The target was the ribonuclease VapC: MIGVDTNVLVRLFVDDDHRQHKLAVRFFDERSADDAVFISVVTVVEFFWVMKRTYKRKPAAILDLLTGMLESEDAIFEKADEIRQVIALARQTGADLADLLIARSGQMAGCRTSVTFDQPAAKLASGMELLK

The starting binder was an 85-residue minibinder: NLEGLSPEERERKFKERREEAVAKLRATGKKIIAEARKKGLSIEETKRLLMSATIDAINENIAHWKALARAGMEIIDKYEKEENQ

The predicted pose of the binder on its target:
Amino acid sequence: MIGVDTNVLVRLFVDDDHRQHKLAVRFFDERSADDAVFISVVTVVEFFWVMKRTYKRKPAAILDLLTGMLESEDAIFEKADEIRQVIALARQTGADLADLLIARSGQMAGCRTSVTFDQPAAKLASGMELLK
Amino acid sequence: NLEGLSPEERERKFKERREEAVAKLRATGKKIIAEARKKGLSIEETKRLLMSATIDAINENIAHWKALARAGMEIIDKYEKEENQ
Repeated sequence: MIGVDTNVLVRLFVDDDHRQHKLAVRFFDERSADDAVFISVVTVVEFFWVMKRTYKRKPAAILDLLTGMLESEDAIFEKADEIRQVIALARQTGADLADLLIARSGQMAGCRTSVTFDQPAAKLASGMELLK
Repeated sequence: NLEGLSPEERERKFKERREEAVAKLRATGKKIIAEARKKGLSIEETKRLLMSATIDAINENIAHWKALARAGMEIIDKYEKEENQ
């Protein structure tokens, strides 16, 4: 099992470095269920932010990419079932995936709430409150 | 829509959709190569167009991203070999 960072994952889906795209495709083609790629929750959060802010992808399109990778037998996601639930919640509510993952991680650790200065996060992401 | 199909029928439909997506990319690749030759584009310019089409196909058909990525690399490699002969 081999871990990947955000930049390796991004290169599958963007056309700004064709050499790295070919390397990423080859790397993923060499994976199997017996030697899967590992994608951490940290990588999922960073991937969402990079695709949204740097590559200006719509949130729904990024959630579709993550859903497709979750269906691959050659990829193992850290906390895959939690990520699937959070993606579904993001689609339903319009809340930012990163905000929902932060709140979910806090909930799993026994936090009674998570606080933020971001008003949209406090409004849309269950488990977050505005810090005042 | 795979709802209500047996496991065997769902697998057949998934493979069929995968093959359709790959065939569409190959057809798009052929069109790009033909237009590039007609316009006198360089090998590198044509490879960039083929890569961009491959990445577009992946983003449009995420369930089949691995097969599309492989097909795109094959199209580009074959094109490059043909142009260098």

All structures and binding outcomes described here were computed by a predictive model, and none was measured.

## Candidate 1: I62K

Predicted affinity for the I62K variant went down relative to the starting design, which remained the baseline. Binder I62, in the loop between helices 2 and 3, had rested against target F13, L65 and G68. With lysine there, the binder could not be placed reliably. The likely cause was the cost of bringing a charge onto a nonpolar patch.

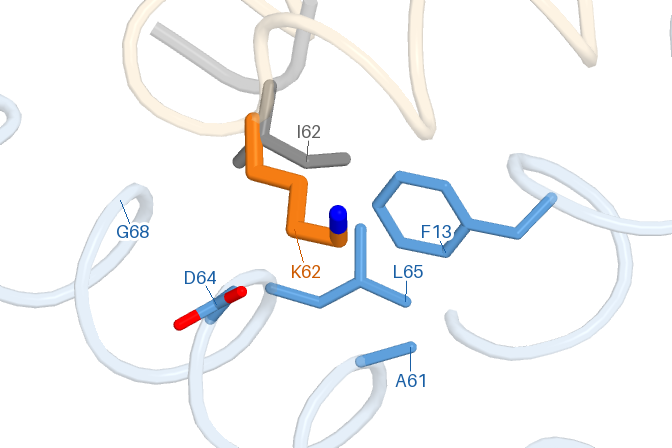
The I62K change, with the old side chain in gray, the new one in orange, and target F13, A61, D64, L65 and G68 in blue. Dashes in these pictures mark polar contacts in a single prediction; only those that persist from model to model count as bonds in the text.

## Candidate 2: E19K

With E19K made, predicted binding was essentially untouched. Neither glutamate nor lysine at this position in binder helix 1 kept up any contact with the target, which probably explained why a full charge reversal mattered so little. The change was not retained.

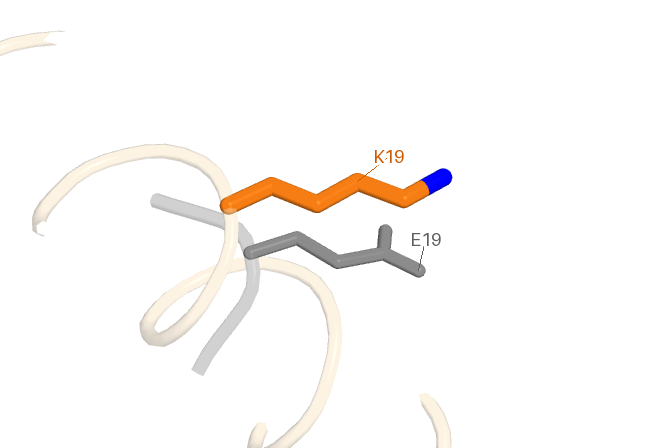
The E19K change, with no target residue near enough to be drawn.

## Candidate 3: S52D

Once S52D was present, the binder's modelled hold on the target loosened. Binder S52, in helix 2, had formed a hydrogen bond with target D15, whereas the aspartate variant had no dependable pose. Replacing a hydroxyl with a carboxylate presumably turned that hydrogen bond into a repulsion between two acids. Serine stayed.

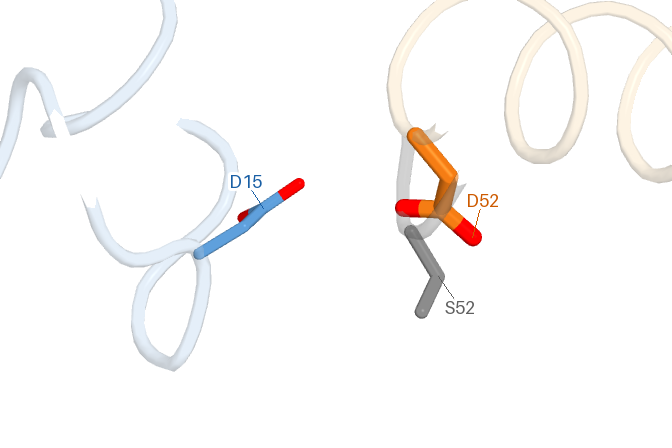
The S52D change beside target D15.

## Candidate 4: R70E

Judged against the baseline, the R70E variant's predicted hold was far looser. Binder R70, in helix 3, had made a salt bridge with target D29, and after the reversal no convincing complex emerged. The loss of the bridge or the new pairing of like charges could have been responsible, and this candidate alone did not separate them. The baseline stood.

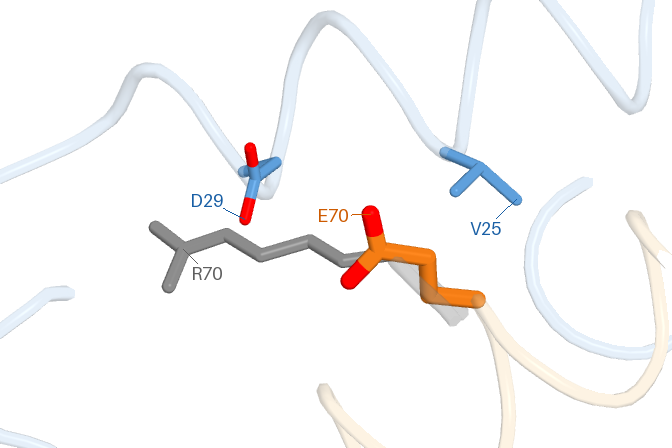
The R70E change with target V25 and D29.

## Candidate 5: N59S

When it came to N59S, predicted binding got much better, and the variant became the baseline. Binder N59, in helix 2, had hydrogen-bonded to target R57 and to the backbone of target F13. The shorter serine instead lay against target D64 and formed a hydrogen bond with it, a natural pairing of hydroxyl and carboxylate.

The whole binder also shifted. Its K47 reached target D15, adding a salt bridge, a hydrogen bond to the backbone and close packing. Meanwhile binder R48 and M51 left target H18, and binder I55 left target F13. The gain may therefore have owed as much to the new seating as to the serine's own bond.

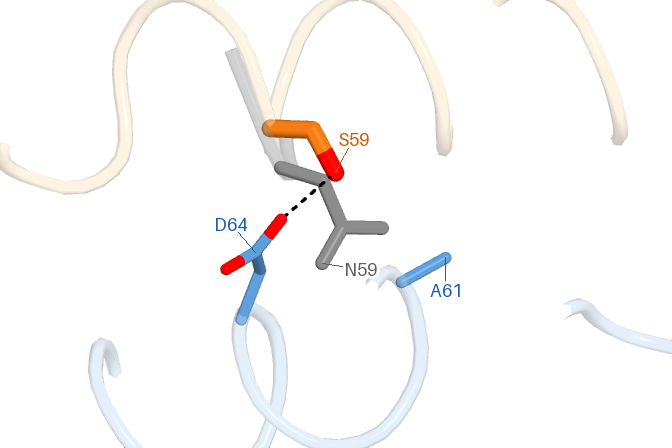
The N59S change near target A61 and D64, with the old binder laid onto the new pose.

## Candidate 6: I55D

Predicted affinity for the I55D variant fell sharply, and the change was dropped. Binder I55, in helix 2, had leaned on target R57. Aspartate formed a salt bridge with that arginine and touched target A61, but the interface rearranged around it. Binder M51 moved from target F13 and H21 to R57, and binder K47 lost its hydrogen bond to the target D15 backbone. Binder A69 and M73 picked up target F13 and V14, respectively. Apparently the new ion pair and contacts did not repay what had been disturbed.

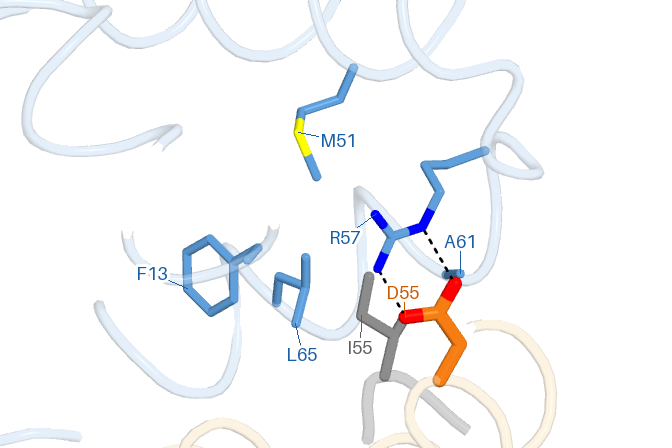
The I55D change among target F13, M51, R57, A61 and L65.

## Candidate 7: D77L

Making D77L severely compromised predicted binding. In helix 3, binder D77 had sat against target H18, hydrogen-bonded to it and formed a salt bridge with target K22. Leucine, though similar in shape, could supply neither polar interaction, and the variant's position on the target was uncertain. This part of the surface seemed to call for a polar, preferably acidic, partner, and aspartate was kept.

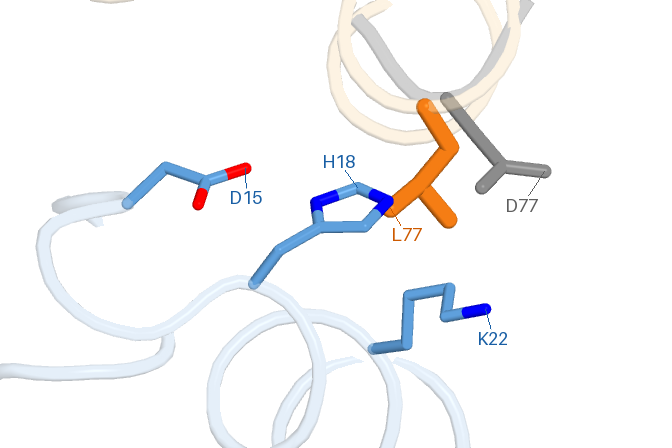
The D77L change near target D15, H18 and K22, with the variant laid onto the earlier design's pose.

## Candidate 8: I76T

With I76T present, the computed hold on the target loosened greatly. Binder I76, also in helix 3, had packed against target D15, and the threonine variant yielded no trustworthy pose. Threonine preserved the branched shape but was smaller and more polar, which suggested that nonpolar bulk mattered here even beside a charged residue. The change was discarded.

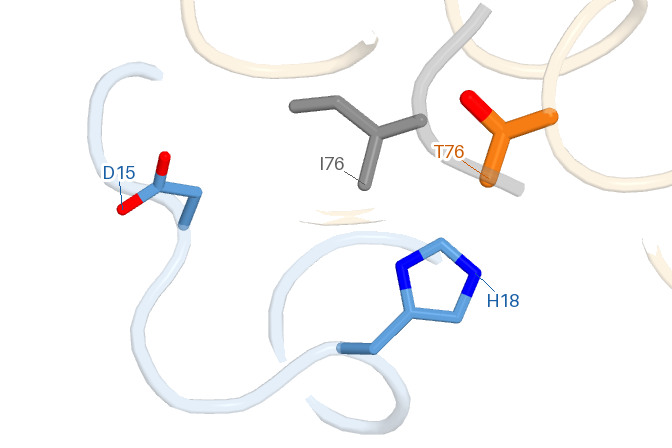
The I76T change with target D15 and H18.

## Candidate 9: W65Y

Compared with the baseline, the W65Y variant's modelled grip was much weaker. Binder W65, in helix 3, had spread across target L12, F13, G68, M69 and S72 and hydrogen-bonded to the G68 backbone. Tyrosine still met target G68, M69 and S72, but lost L12, F13 and the hydrogen bond. The site seemed to need the breadth of the indole and its NH donor, beyond mere aromatic character. Tryptophan remained.

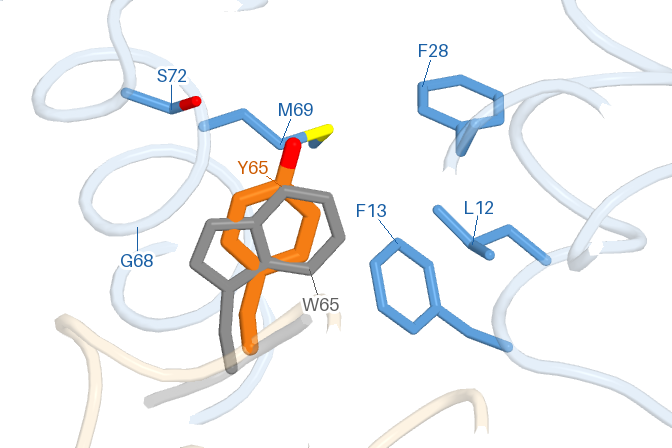
The W65Y change among target L12, F13, F28, G68, M69 and S72.

## Candidate 10: M73P

As for M73P, predicted binding got far worse. Binder M73 had extended from helix 3 over target H21, K22 and V25, and with proline no reliable arrangement was found. Proline lacked the reach of methionine and, having no backbone NH, may also have distorted the helix. The baseline was unchanged.

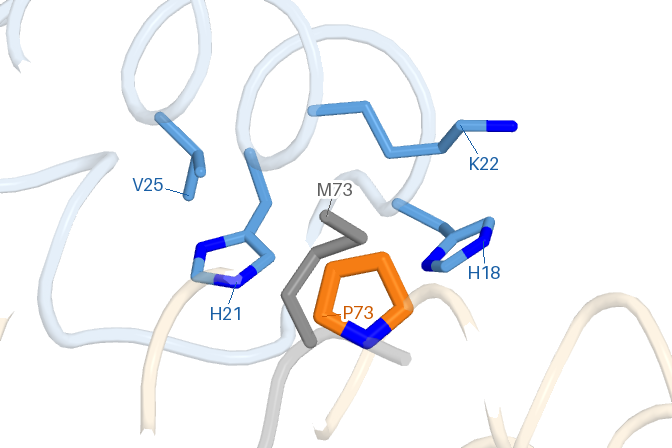
The M73P change facing target H18, H21, K22 and V25.

## Candidate 11: K47N

Computed affinity for the K47N variant dropped steeply. Binder K47, in helix 2, had lain against target D15, pairing with its charge and hydrogen-bonding to its backbone. The asparagine variant could not be positioned with any certainty. A short, neutral side chain was probably unable to reproduce that anchor, and lysine was retained.

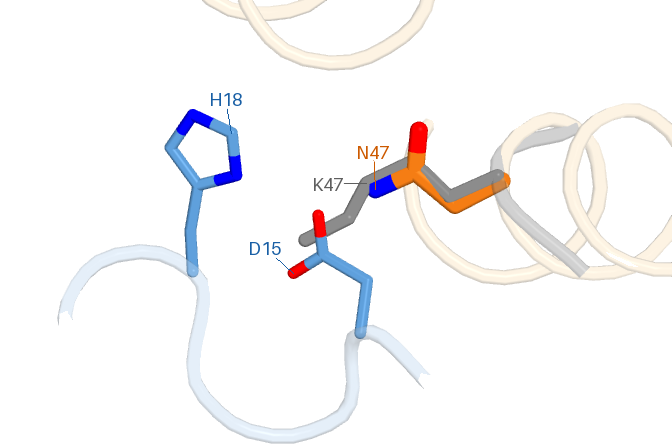
The K47N change near target D15 and H18, with the variant laid onto the earlier design's pose.

## Candidate 12: A69P

With A69P made, predicted binding improved, and the change joined N59S in the baseline. Binder A69, in helix 3, had only grazed target V25, whereas proline settled against target L12 and F13. Binder M51 also gained contact with target D15, binder I62 with target G68, and binder K66 with target F28. In exchange, packing was lost between binder W65 and target F13, binder K66 and target D29, and binder D77 and target H18.

Proline is usually costly in a helix. Here its compact nonpolar ring plausibly fitted the hydrophobic patch well enough to outweigh any strain.

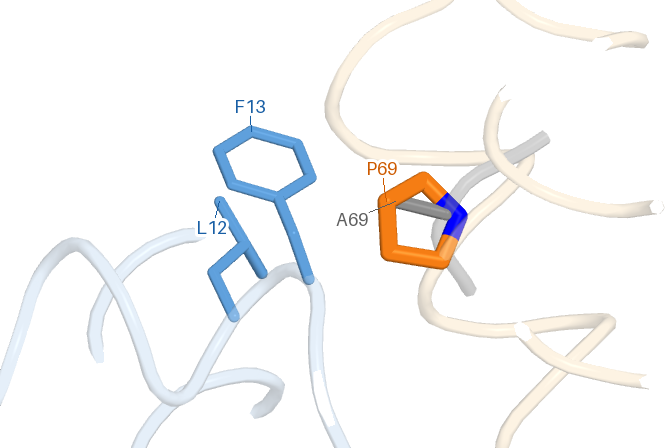
The A69P change with target L12 and F13.

## Candidate 13: S52W

Once S52W was in place, the binder's expected hold slackened greatly. In the baseline pose, binder S52 only brushed target R57. Tryptophan packed against target Y55 and R57, but binder K47 lost its entire engagement with target D15. The bulky ring may have levered helix 2 away from that anchor. Together with S52D, this suggested a preference for a small, neutral residue, and serine stayed.

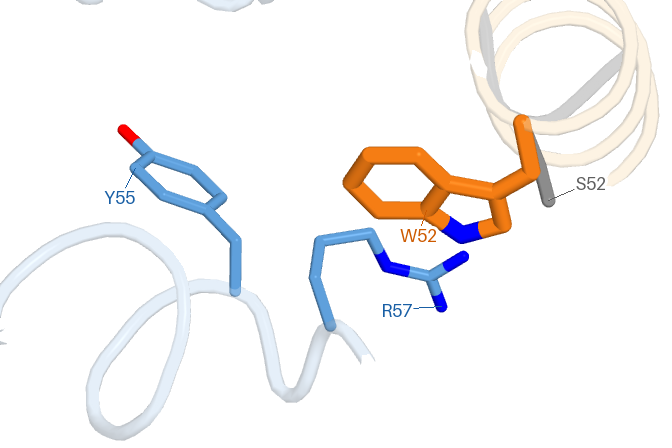
The S52W change beside target Y55 and R57.

## Candidate 14: M73I

Set against the baseline, the M73I variant's predicted hold was far looser, and methionine was kept. Isoleucine met the same target residues, H21, K22 and V25. The differences lay elsewhere: binder K66 gained packing against target D29 and D74, while binder K47 came away from target D15 altogether. As with proline, a shorter and stiffer side chain seemed a poor substitute for methionine, in this case perhaps by altering how the whole binder sat.

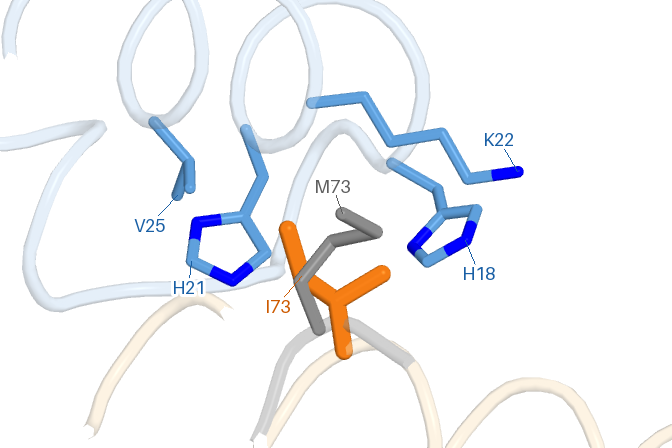
The M73I change facing target H18, H21, K22 and V25.

## Candidate 15: K47R

In the case of K47R, modelled binding got worse, though less drastically than with asparagine. Arginine in binder helix 2 reproduced the salt bridge, backbone hydrogen bond and packing that lysine had made with target D15. The contacts thus did not explain the decline. The change was not adopted.

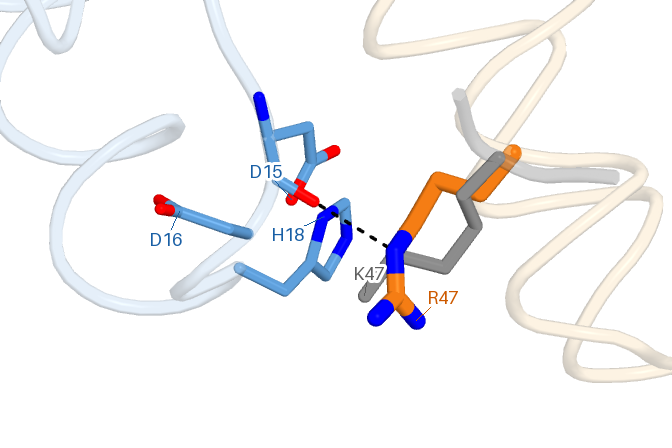
The K47R change with target D15, D16 and H18.

## Candidate 16: W65Y

Predicted affinity for W65Y, now tested on the baseline containing A69P, again went down by a wide margin. Tyrosine kept target L12, G68, M69 and S72, but lost F28 and the hydrogen bond to the G68 backbone. Binder I62 also slipped off target G68. Both tyrosine variants had lacked that bond and a contact with a target phenylalanine, strengthening the inference that size and donor geometry favored tryptophan, which stayed.

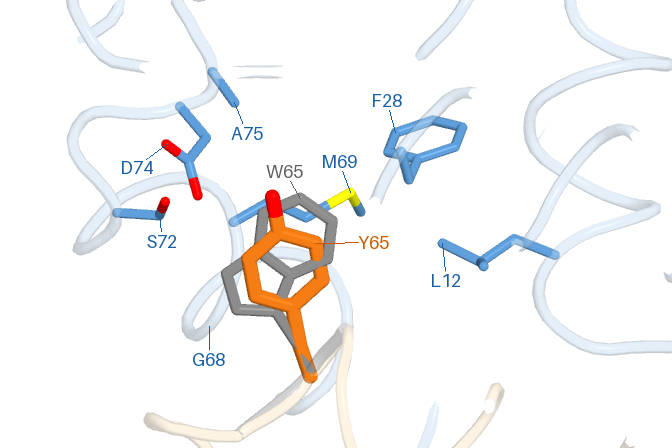
The W65Y change among target L12, F28, G68, M69, S72, D74 and A75.

## Candidate 17: R70V

Making R70V left predicted binding about the same, and it was not carried forward. Valine gave up the salt bridge but touched both target V25 and D29. Binder K66 moved a hydrogen bond from the backbone of target F28 to that of D29 and packed against target D29 and D74, while binder P69 lost target F13.

The salt bridge therefore appeared dispensable, or at least replaceable. Although R70E had been tested on an earlier baseline, the comparison pointed to repulsion from target D29 as its main defect.

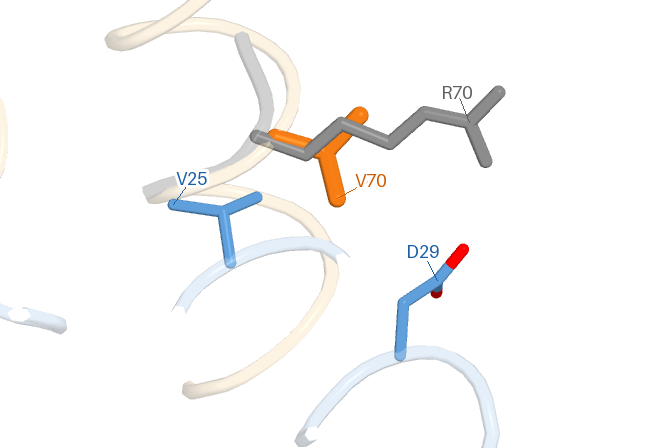
The R70V change with target V25 and D29.

## Candidate 18: K47I

With K47I present, the computed hold loosened drastically, and the change was rejected. Isoleucine had neither the charge nor the side-chain donor that binder K47 had offered target D15, and no credible pose resulted. Both neutral replacements had lost more ground than arginine, implying that a long, positively charged side chain was the main requirement.

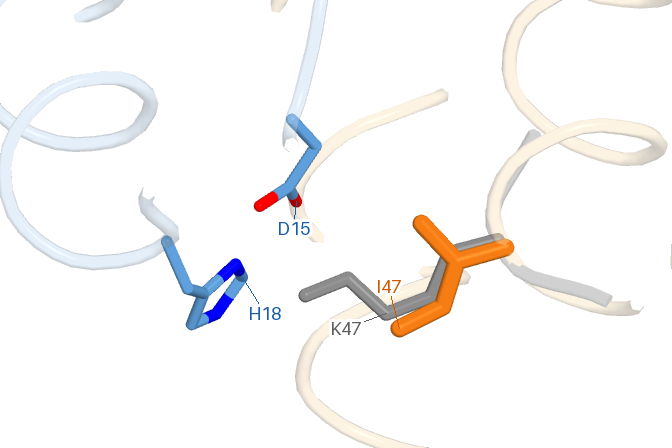
The K47I change near target D15 and H18, with the variant laid onto the earlier design's pose.

## What the predictions favored

The best design was candidate 12, which carried N59S and A69P and was predicted to bind far better than the starting binder: NLEGLSPEERERKFKERREEAVAKLRATGKKIIAEARKKGLSIEETKRLLMSATIDAISENIAHWKALPRAGMEIIDKYEKEENQ

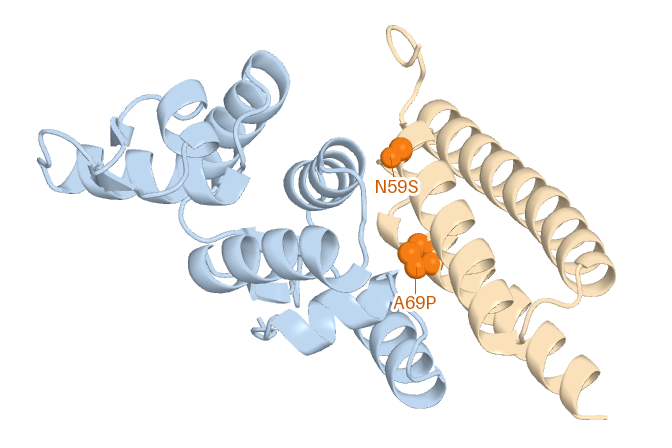
The final complex, with the target in pale blue, the binder in pale orange and the side chains changed by N59S and A69P as orange spheres.

The confidently modelled interface rested on binder helices 2 and 3 and the loop between them. At its center the predictions favored nonpolar side chains, with binder M51, I58, W65 and P69 covering the target surface around L12 and F13. Binder position 65 called for tryptophan, with its broad ring and its hydrogen bond to the target G68 backbone, and position 69 did better with proline than alanine. Flexible methionine suited binder position 73, over target H21, K22 and V25, while isoleucine was preferred to the polar alternatives tried at binder positions 62 and 76.

Around that center, the predictions favored matched polar partners: lysine at binder position 47 for target D15, serine at 59 for target D64, and aspartate at 77 for target H18 and K22. Binder K66 paired with target D74, though it was never varied. Binder position 52 did best small and neutral, and position 70 accepted either arginine or valine.

The changes to avoid in the binder were acids at 52, 55 or 70, lysine at 62, bulk at 52, proline or isoleucine at 73, and removal of the charge at 47 or 77. A new local contact was no assurance of better predicted binding, particularly when it came at the expense of the link between binder K47 and target D15.